The target, Y121 from Enterocytozoonidae, had this sequence, possibly one domain of the protein: MADAETKRKIQQIQKEVEGNFNEYLKREYALKMEFQKQNEGILAERDSLFQKMEEDEMREMMTAALDNFPEIHSKLPVVVVGEDECYDCEFIKFIKAEYLENYRIKVTVDLFENPYVEQTRLERTFGFMAREEGAMQLTYKDGVESCPLFAYFESDDETLEMFDLFYEFYANLPFYAYSEE

The starting design, a 75-residue minibinder, had this sequence: MMSPEEEERFLELFRSFLRSDGLEDELADFEEDPSFEGAFRAIKRLFRRYKKKGDLNVVTKLRILLRIFRKRRRR

Predicted structure:
């Protein structure tokens, strides 16, 4: 049914649609950067208060927050305690997500001493307009298998959905940490 | 406040942990007078011991048990 000229025309139209979507993404990023800049000083002050916490207090706050955020909680390592499988959220020290210049995004996870990896910081930068060199190579301790959290930092494949979850958690940390329930 | 059923479930989890991790001497000591408070004291002793040893796998399990213990008491 479609001849070569019709197919070429359809492909040209789809390139125009694709171009319009890329412009939408650039505008969306610009708005998010603007909003982030508005809150930059406020969040920096908040984060400095967290950094002054004693280690056990920070651990308890982060654990409470992760218990209330299943979208990240379910990506953590599974530990067998007796006959039960449990997610270990006790080793996560802090999570930060931020928009960077030139259509990039960055997630940083600081870790306490843990039985999984030698790194004390997981860090990944993504570029959604151009490929970025961002994948980490983690140094796993003996017998440790990966989990979705670690795979996120090691993967060449990126999704904005995971970044959006990290950003939501980071930006609203006190809401999840200090929930009355 | 933890119900008697919830307390017994936690004690069974603690027993299961002790068996699975080969902590038979601690299991025997616990069974002489099993109680919620006794389990908590045992977990704290084990935590200090295994943290000194640098056994992060056991320490991680003990942290999870302490979290479960604390959450259930707050109900």
């Amino acid at each position: 049914m479609a001849d070569a000229e019709t197919k070429r025309k359809i492909q040209q139209i789809q390139k125009e649609v694709e171009g319009n979507f890329n412009e939408y993404l650039k505008r969306e990023y610009a708005l998010k950067m603007e909003f982030q800049k508005q809150n930059e000083g406020i969040l920096a002050e908040r984060d400095s208060l967290f950094q002054k916490m004693e280690e056990d207090e920070m651990r308890e706050m982060m654990t409470a927050a992760l218990d209330n955020f299943p979208e990240i909680h379910s990506k953590l390592p599974v530990v067998v305690v007796g006959e039960d499988e449990c997610y270990d959220c006790e080793f996560i020290k802090f999570i930060k997500a931020e928009y960077l210049e030139n259509y990039r995004i960055k997630v940083t996870v600081d870790l306490f001493e843990n039985p999984y990896v030698e790194q004390t910081r997981l860090e990944r930068t993504f570029g959604f307009m151009a490929r970025e060199e961002g994948a980490m190579q983690l140094t796993y301790k003996d017998g440790v298998e990966s989990c979705p959290l670690f795979a996120y930092f090691e993967s060449d494949d990126e999704t904005l959905e995971m970044f959006d979850l990290f950003y939501e958690f980071y930006a609203n940390l006190p809401f999840y940490a200090y929930s009355e329930e | 406040m933890m119900s008697p059923e919830e307390e017994e479930r936690f004690l069974e989890l603690f027993r299961s942990f002790l068996r699975s991790d080969g902590l038979e001497d601690e299991l025997a000591d616990f069974e002489e007078d099993p109680s919620f408070e006794g389990a908590f004291r045992a977990i704290k002793r084990l935590f200090r011991r295994y943290k000194k040893k640098g056994d992060l796998n056991v320490v991680t399990k003990l942290r999870i048990l302490l979290r479960i213990f604390r959450k259930r008491r707050r109900r």

The site combined a target helix bearing Arg59, Glu60, Thr63 and Asp67, a hydrophobic strand patch around Val79 and Val81, and nearby loops rich in acidic residues. The binder laid its fourth helix across this surface, while its first helix met the target between Val81 and Asp84. Every structure and binding effect described here was computed, and none was measured.

Each mutant was built from the reference, meaning the best design so far, and compared with it. Edited positions always belong to the binder.

The first mutant combined arginine 9 to lysine, leucine 13 to tyrosine, isoleucine 64 to valine and arginine 67 to asparagine. Arg9 had no steady contact, Leu13 touched the target's Val81 and Asp84, and Ile64 lay against its Val79, Val81, Cys86 and Asp88. Arg67 met the target's Thr63, formed salt bridges with Asp67 and Glu90, and hydrogen-bonded to the Tyr87 backbone. What these edits produced was much weaker predicted binding. No reliable pose emerged, so lost packing and lost charge pairs were both plausible causes.

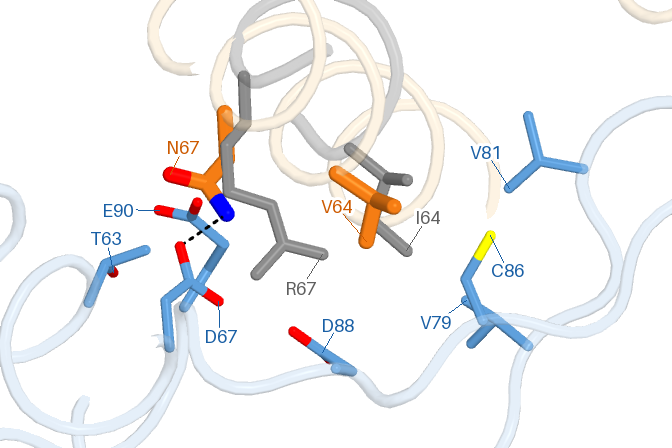
Isoleucine 64 to valine and arginine 67 to asparagine near the target's Val79, Val81, Asp67 and Glu90, with old side chains gray, new ones orange and target residues blue. In every panel, a dashed line is a polar contact in that particular model; a bond that most other predictions lack is treated as absent in the text.

Arginine 67 to tyrosine, made alone, replaced that same salt-bridging side chain. This mutant was expected to bind more avidly, and it became the reference. Tyr67 rested on the target's Thr63 and Asp67 and hydrogen-bonded to Asp67. A rigid ring with a polar tip probably suited this helix surface well enough to outweigh the lost salt bridges, which are often worth little when exposed to water.

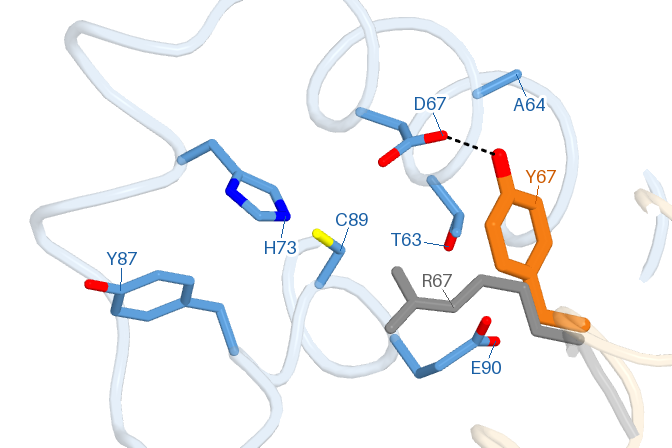
Arginine 67 to tyrosine beside the target's Thr63, Ala64, Asp67 and Glu90.

Next came leucine 56 to histidine, asparagine 57 to lysine, arginine 63 to tryptophan and tyrosine 67 to histidine. On the target, Leu56 had covered Glu113, Asn114 and Pro115, Asn57 had grazed Pro115, Arg63 had lain against Arg59 and Glu90, and Tyr67 had held Thr63 and Asp67. The set was predicted to weaken binding greatly and was dropped. Most contacts survived, and the binder's Arg70 gained a salt bridge to the target's Glu60, but His67 no longer reached the target's Asp67. That loss may have contributed, though it was not tested separately.

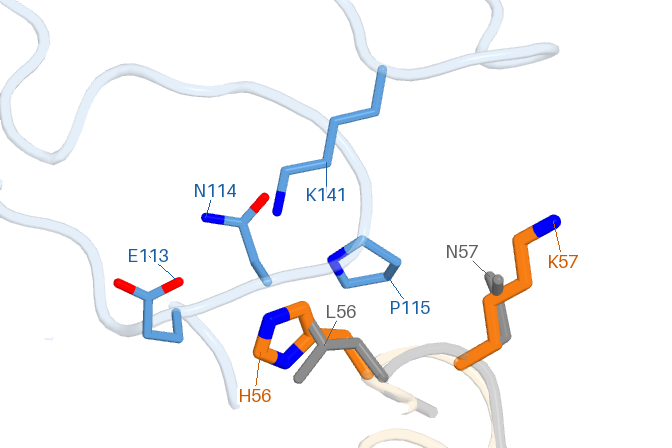
Leucine 56 to histidine and asparagine 57 to lysine at the target's Glu113, Asn114 and Pro115.

Lysine 61 to methionine changed a residue that lay across the target's Val79 and Val81. Modelled binding fell sharply, and the reference stood. Met61 kept Val81 but lost Val79, and a bridge from the binder's Arg70 to the target's Glu60 did not compensate. Lysine's long carbon chain may have covered both valines while its charge suited the acidic surroundings. A more hydrophobic residue was not automatically a better partner for a hydrophobic patch.

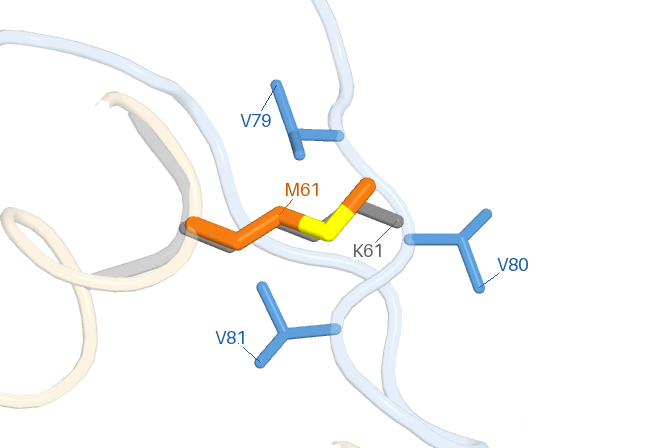
Lysine 61 to methionine against the target's Val79, Val80 and Val81.

Glutamate 12 to asparagine altered a first-helix position with no lasting target contact. The result was essentially unaltered predicted binding, so the edit was not kept. Asn12 made no steady contact either, which probably explained why removing the charge mattered so little.

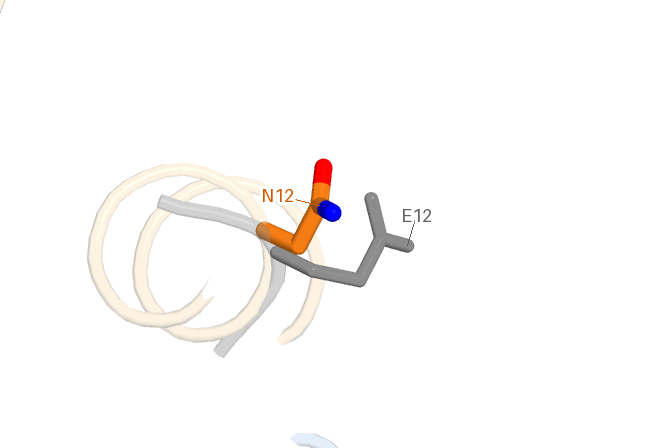
Glutamate 12 to asparagine, with no target residue close enough to draw.

Another mutant carried leucine 13 to tyrosine, serine 16 to threonine, asparagine 57 to tryptophan and threonine 60 to tryptophan. Leu13 had touched the target's Val81 and Asp84, Ser16 its Gly82 and the Glu83 backbone, Asn57 the edge of its Pro115, and Thr60 its Asp88. This mutant was expected to bind far less avidly than the reference, which stayed. It could not be placed on the target with confidence, perhaps because several bulky rings crowded the interface.

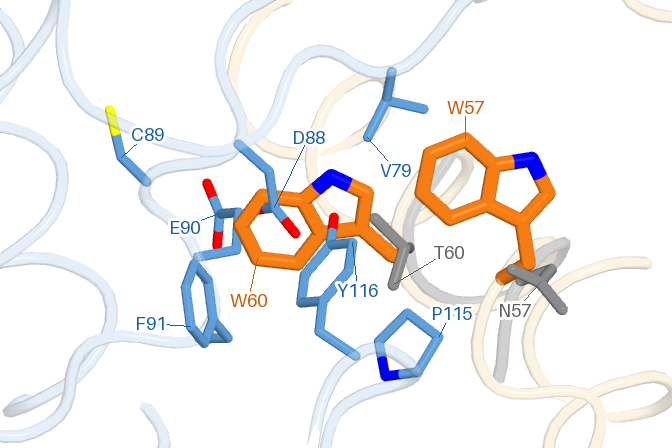
Threonine 60 and asparagine 57, each to tryptophan, laid onto the earlier design's pose near the target's Asp88, Glu90 and Pro115.

Methionine 2 to proline, serine 20 to lysine, phenylalanine 47 to methionine and arginine 72 to leucine came together. Of the old residues only Ser20 reached the target, just brushing Gly82. The combination was predicted to strengthen binding and became the reference. Lys20 now settled against the target's Gly82, bringing a positive charge to an acidic loop, while the other new residues made no steady contact. Lys20 was the natural suspect, but effects on the binder's own fold could not be excluded.

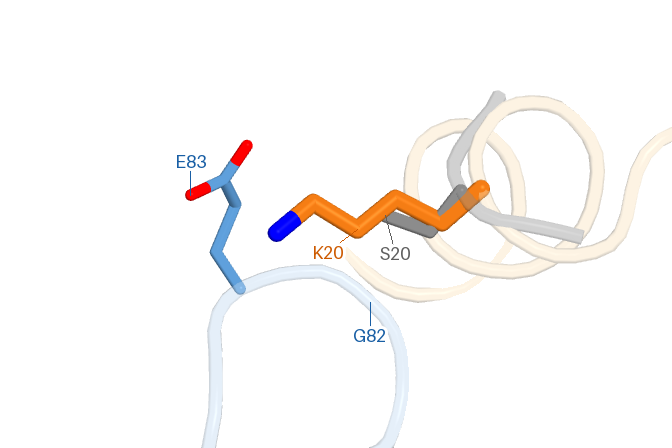
Serine 20 to lysine beside the target's Gly82 and Glu83.

The following mutant took lysine 20 to arginine, phenylalanine 40 to glycine, asparagine 57 to glutamine and tyrosine 67 to arginine. Phe40 had no steady partner, whereas Lys20 met the target's Gly82, Asn57 skimmed its Pro115, and Tyr67 engaged its Thr63 and Asp67. Binding dropped in the model, and the edits were discarded. Arg20 added a hydrogen bond to the target's Gly82 backbone, and Arg67 formed a salt bridge with its Asp67. The decline agreed with the earlier preference for tyrosine at 67, although a glycine could also have loosened the binder's third helix.

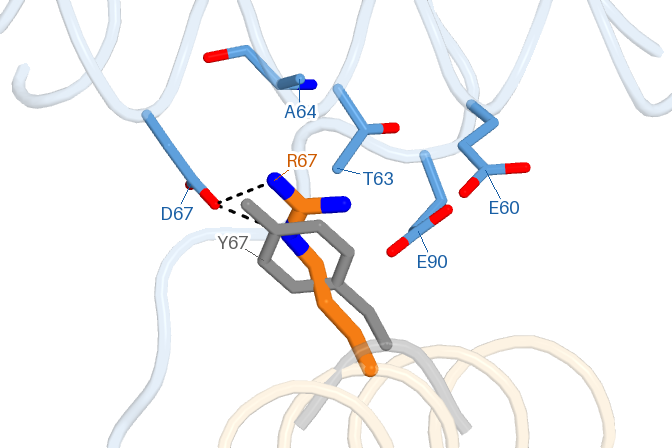
Tyrosine 67 to arginine near the target's Thr63, Asp67 and Glu90.

Serine 16 to glutamine, leucine 56 to proline, threonine 60 to arginine and lysine 71 to arginine followed. The old residues had contacted, respectively, the target's Gly82 and Glu83, its Glu113 to Pro115 loop, its Asp88 and its Asp67. These edits gave much weaker predicted binding and were rejected. No convincing complex formed. Proline might have distorted the fourth helix, and longer side chains at 16 and 60 might not have fitted.

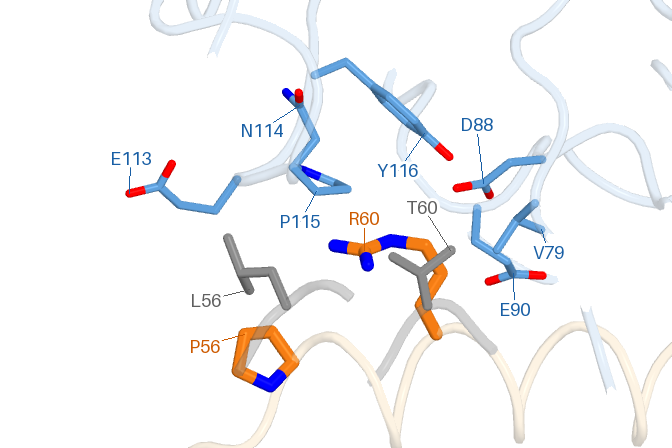
Threonine 60 to arginine and leucine 56 to proline near the target's Asp88, Glu90 and Glu113 to Tyr116.

Asparagine 57 to glutamate changed a residue in only glancing contact with the target's Pro115. The mutant was expected to bind about as the reference did, and was not adopted. Glu57 touched that proline just as lightly, suggesting a rim position with room for a charge.

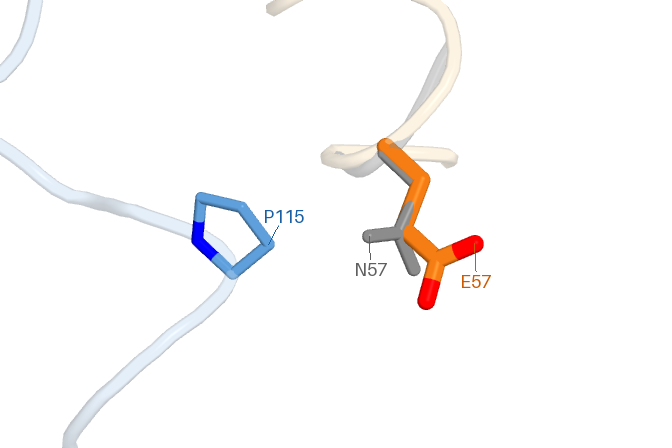
Asparagine 57 to glutamate next to the target's Pro115.

Glutamate 7 to alanine, serine 35 to threonine, isoleucine 43 to asparagine and asparagine 57 to threonine were then combined. Only Asn57 had any contact, its light one with the target's Pro115. The edits were predicted to leave binding about unchanged, and the reference remained. Thr57 grazed the same proline and the rest stayed off the target, so the interface apparently gained and lost little.

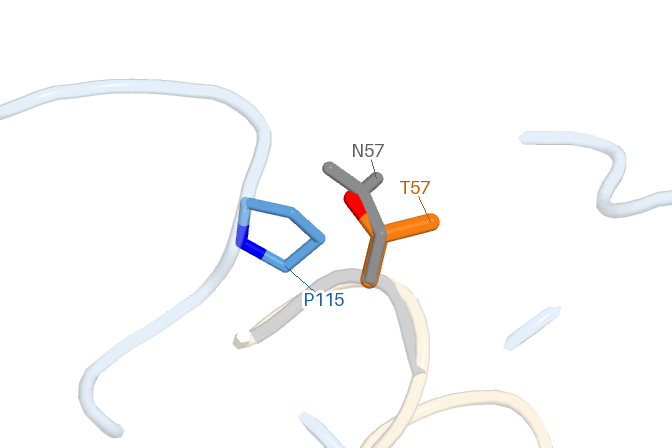
Asparagine 57 to threonine next to the target's Pro115.

Isoleucine 43 to asparagine was also tried alone, at a third-helix position without a steady target partner. Modelled binding held roughly level, and the edit was left behind. Asn43 likewise found no partner. This made it unlikely that the edit had hidden a large effect in the preceding mutant.

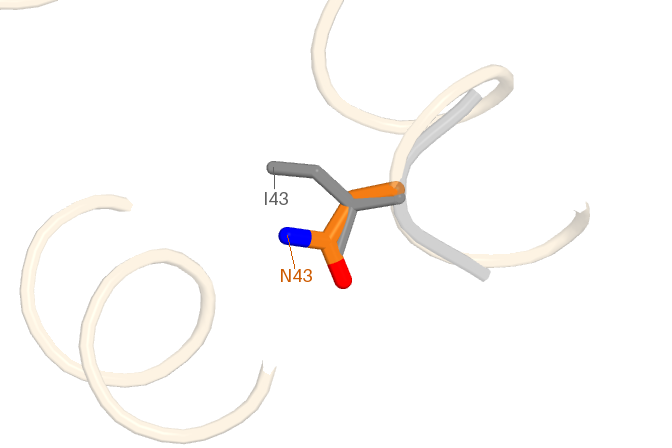
Isoleucine 43 to asparagine, with no target residue near enough to show.

A further mutant joined phenylalanine 17 to tyrosine, leucine 56 to glutamine, asparagine 57 to lysine and lysine 71 to histidine. In the reference, Phe17 lightly met the target's Val81 and Gly82, Leu56 and Asn57 faced its Pro115 loop, and Lys71 paired with its Asp67. What came out was far weaker predicted binding, so none was retained. The pose was too uncertain to read, but giving up both a hydrophobic contact at 56 and a charge pair at 71 could have been costly.

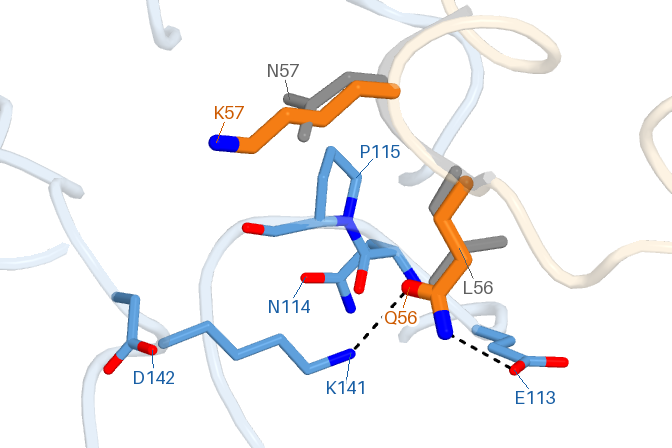
Leucine 56 to glutamine and asparagine 57 to lysine near the target's Glu113, Asn114, Pro115 and Lys141.

Arginine 48 to alanine, leucine 66 to alanine, isoleucine 68 to lysine and arginine 73 to alanine all changed residues lacking steady target contacts. This mutant was expected to bind more avidly and took over as the reference. Lys68 just reached the target's Cys86, and the alanines stayed clear. The contacts did not explain the gain, though alanine's tendency to stabilize helices may have helped.

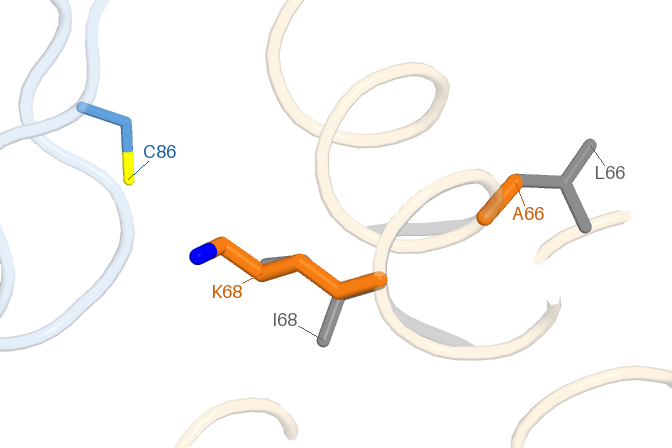
Isoleucine 68 to lysine and leucine 66 to alanine, with the target's Cys86.

Lysine 61 to tyrosine, arginine 63 to aspartate, isoleucine 64 to arginine and leucine 65 to methionine altered the middle of the fourth helix. Lys61, Ile64 and Leu65 had together covered the target's Val79 and Val81, while Arg63 sat by its Glu90 and like-charged Arg59. The set was predicted to weaken binding severely and was discarded. No trustworthy pose remained. Forcing a charged arginine into the hydrophobic center was one likely problem among several.

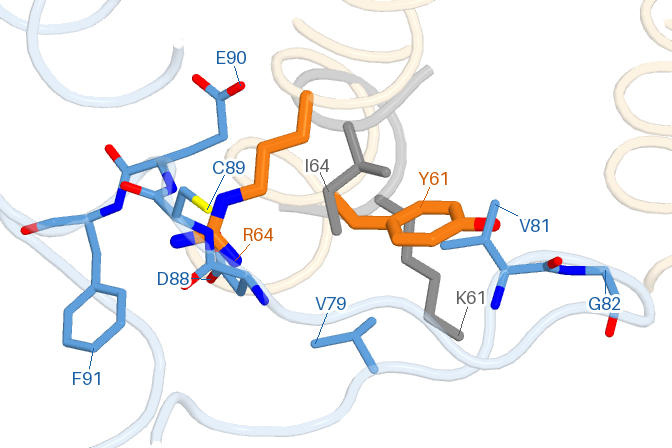
Isoleucine 64 to arginine and lysine 61 to tyrosine, laid onto the earlier design's pose by the target's Val79, Val81 and Asp88.

Phenylalanine 17 to proline, lysine 20 to leucine, leucine 65 to isoleucine and lysine 68 to glutamine came next. Phe17 and Leu65 had rested on the target's Val81, and Lys68 had skimmed its Cys86. Lys20 touched its Gly82 and by now formed a salt bridge with Glu83. Computed binding fell steeply, and the reference was kept. The new residues retained the same neighbors, but the bridge vanished, the binder's Leu13 left the target's Asp84, and its Ser16 let go of the target's Gly82 and Glu83. Proline may have bent the first helix away.

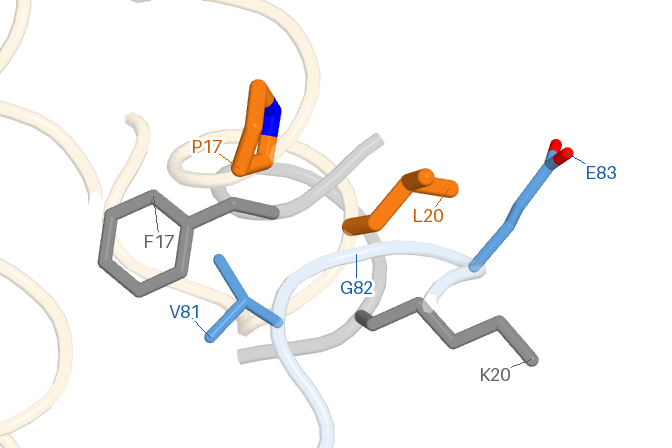
Lysine 20 to leucine and phenylalanine 17 to proline at the target's Val81, Gly82 and Glu83.

Lysine 20 to arginine, lysine 61 to tyrosine, arginine 63 to aspartate and arginine 74 to histidine made up another mutant. The old residues had met, respectively, the target's Gly82 and Glu83, its Val79 and Val81, its Arg59 and Glu90, and its Glu60. The outcome was much weaker predicted binding, with no change of reference. No dependable pose was found. Aspartate could in principle have relieved repulsion from the target's Arg59, but stripping positive charge from a binder facing so many acidic residues probably did more harm.

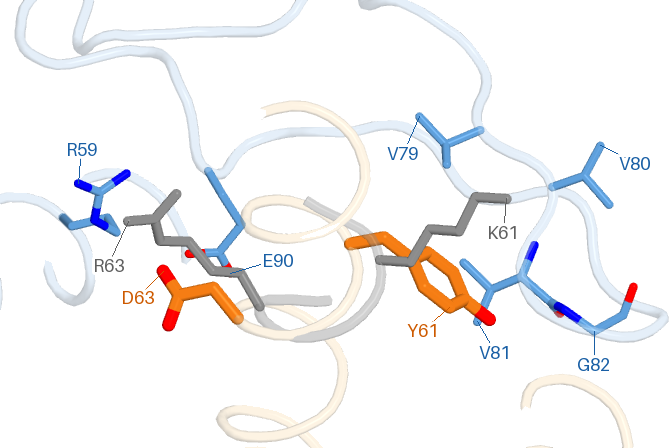
Arginine 63 to aspartate and lysine 61 to tyrosine, laid onto the earlier design's pose near the target's Arg59, Val79, Val81 and Glu90.

The best design therefore carried Tyr67, the group of Pro2, Lys20, Met47 and Leu72, and the group of Ala48, Ala66, Lys68 and Ala73. It was predicted to bind far better than the start, with a confidently modelled interface.

Its sequence was: MPSPEEEERFLELFRSFLRKDGLEDELADFEEDPSFEGAFRAIKRLMARYKKKGDLNVVTKLRILAYKFRKLARR

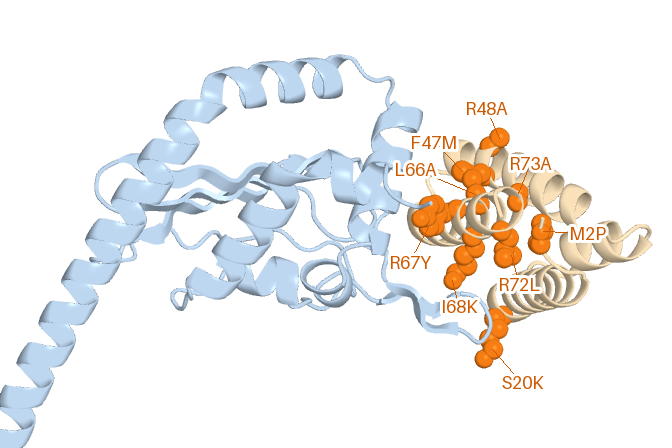
The whole final complex, with the target pale blue, the binder pale orange and side chains that differ from the start as orange spheres.

The predictions favored a binder that covered the target's Val79 and Val81 with nonpolar surface, supplied here by Phe17, Ile64, Leu65 and the stem of Lys61. Single edits gave the firmest preferences: lysine over methionine at 61, and tyrosine over arginine at 67, where a ring could lie on the target helix and hydrogen-bond to its Asp67.

Around that center, the favored design set positive side chains against acidic ones, pairing its Lys20, Lys71 and Arg74 with the target's Glu83, Asp67 and Glu60. It kept small polar residues at 16 and 60, leucines at 13 and 56, and arginine at 63, although these were only ever changed in groups. Binder positions 12, 43 and 57 tolerated some variation. The predictions argued against prolines in the contacting helices, extra bulk at 13, 16 and 60, a charge at 64, and loss of positive charge along the interface, with the caution that each of these was tested alongside other edits.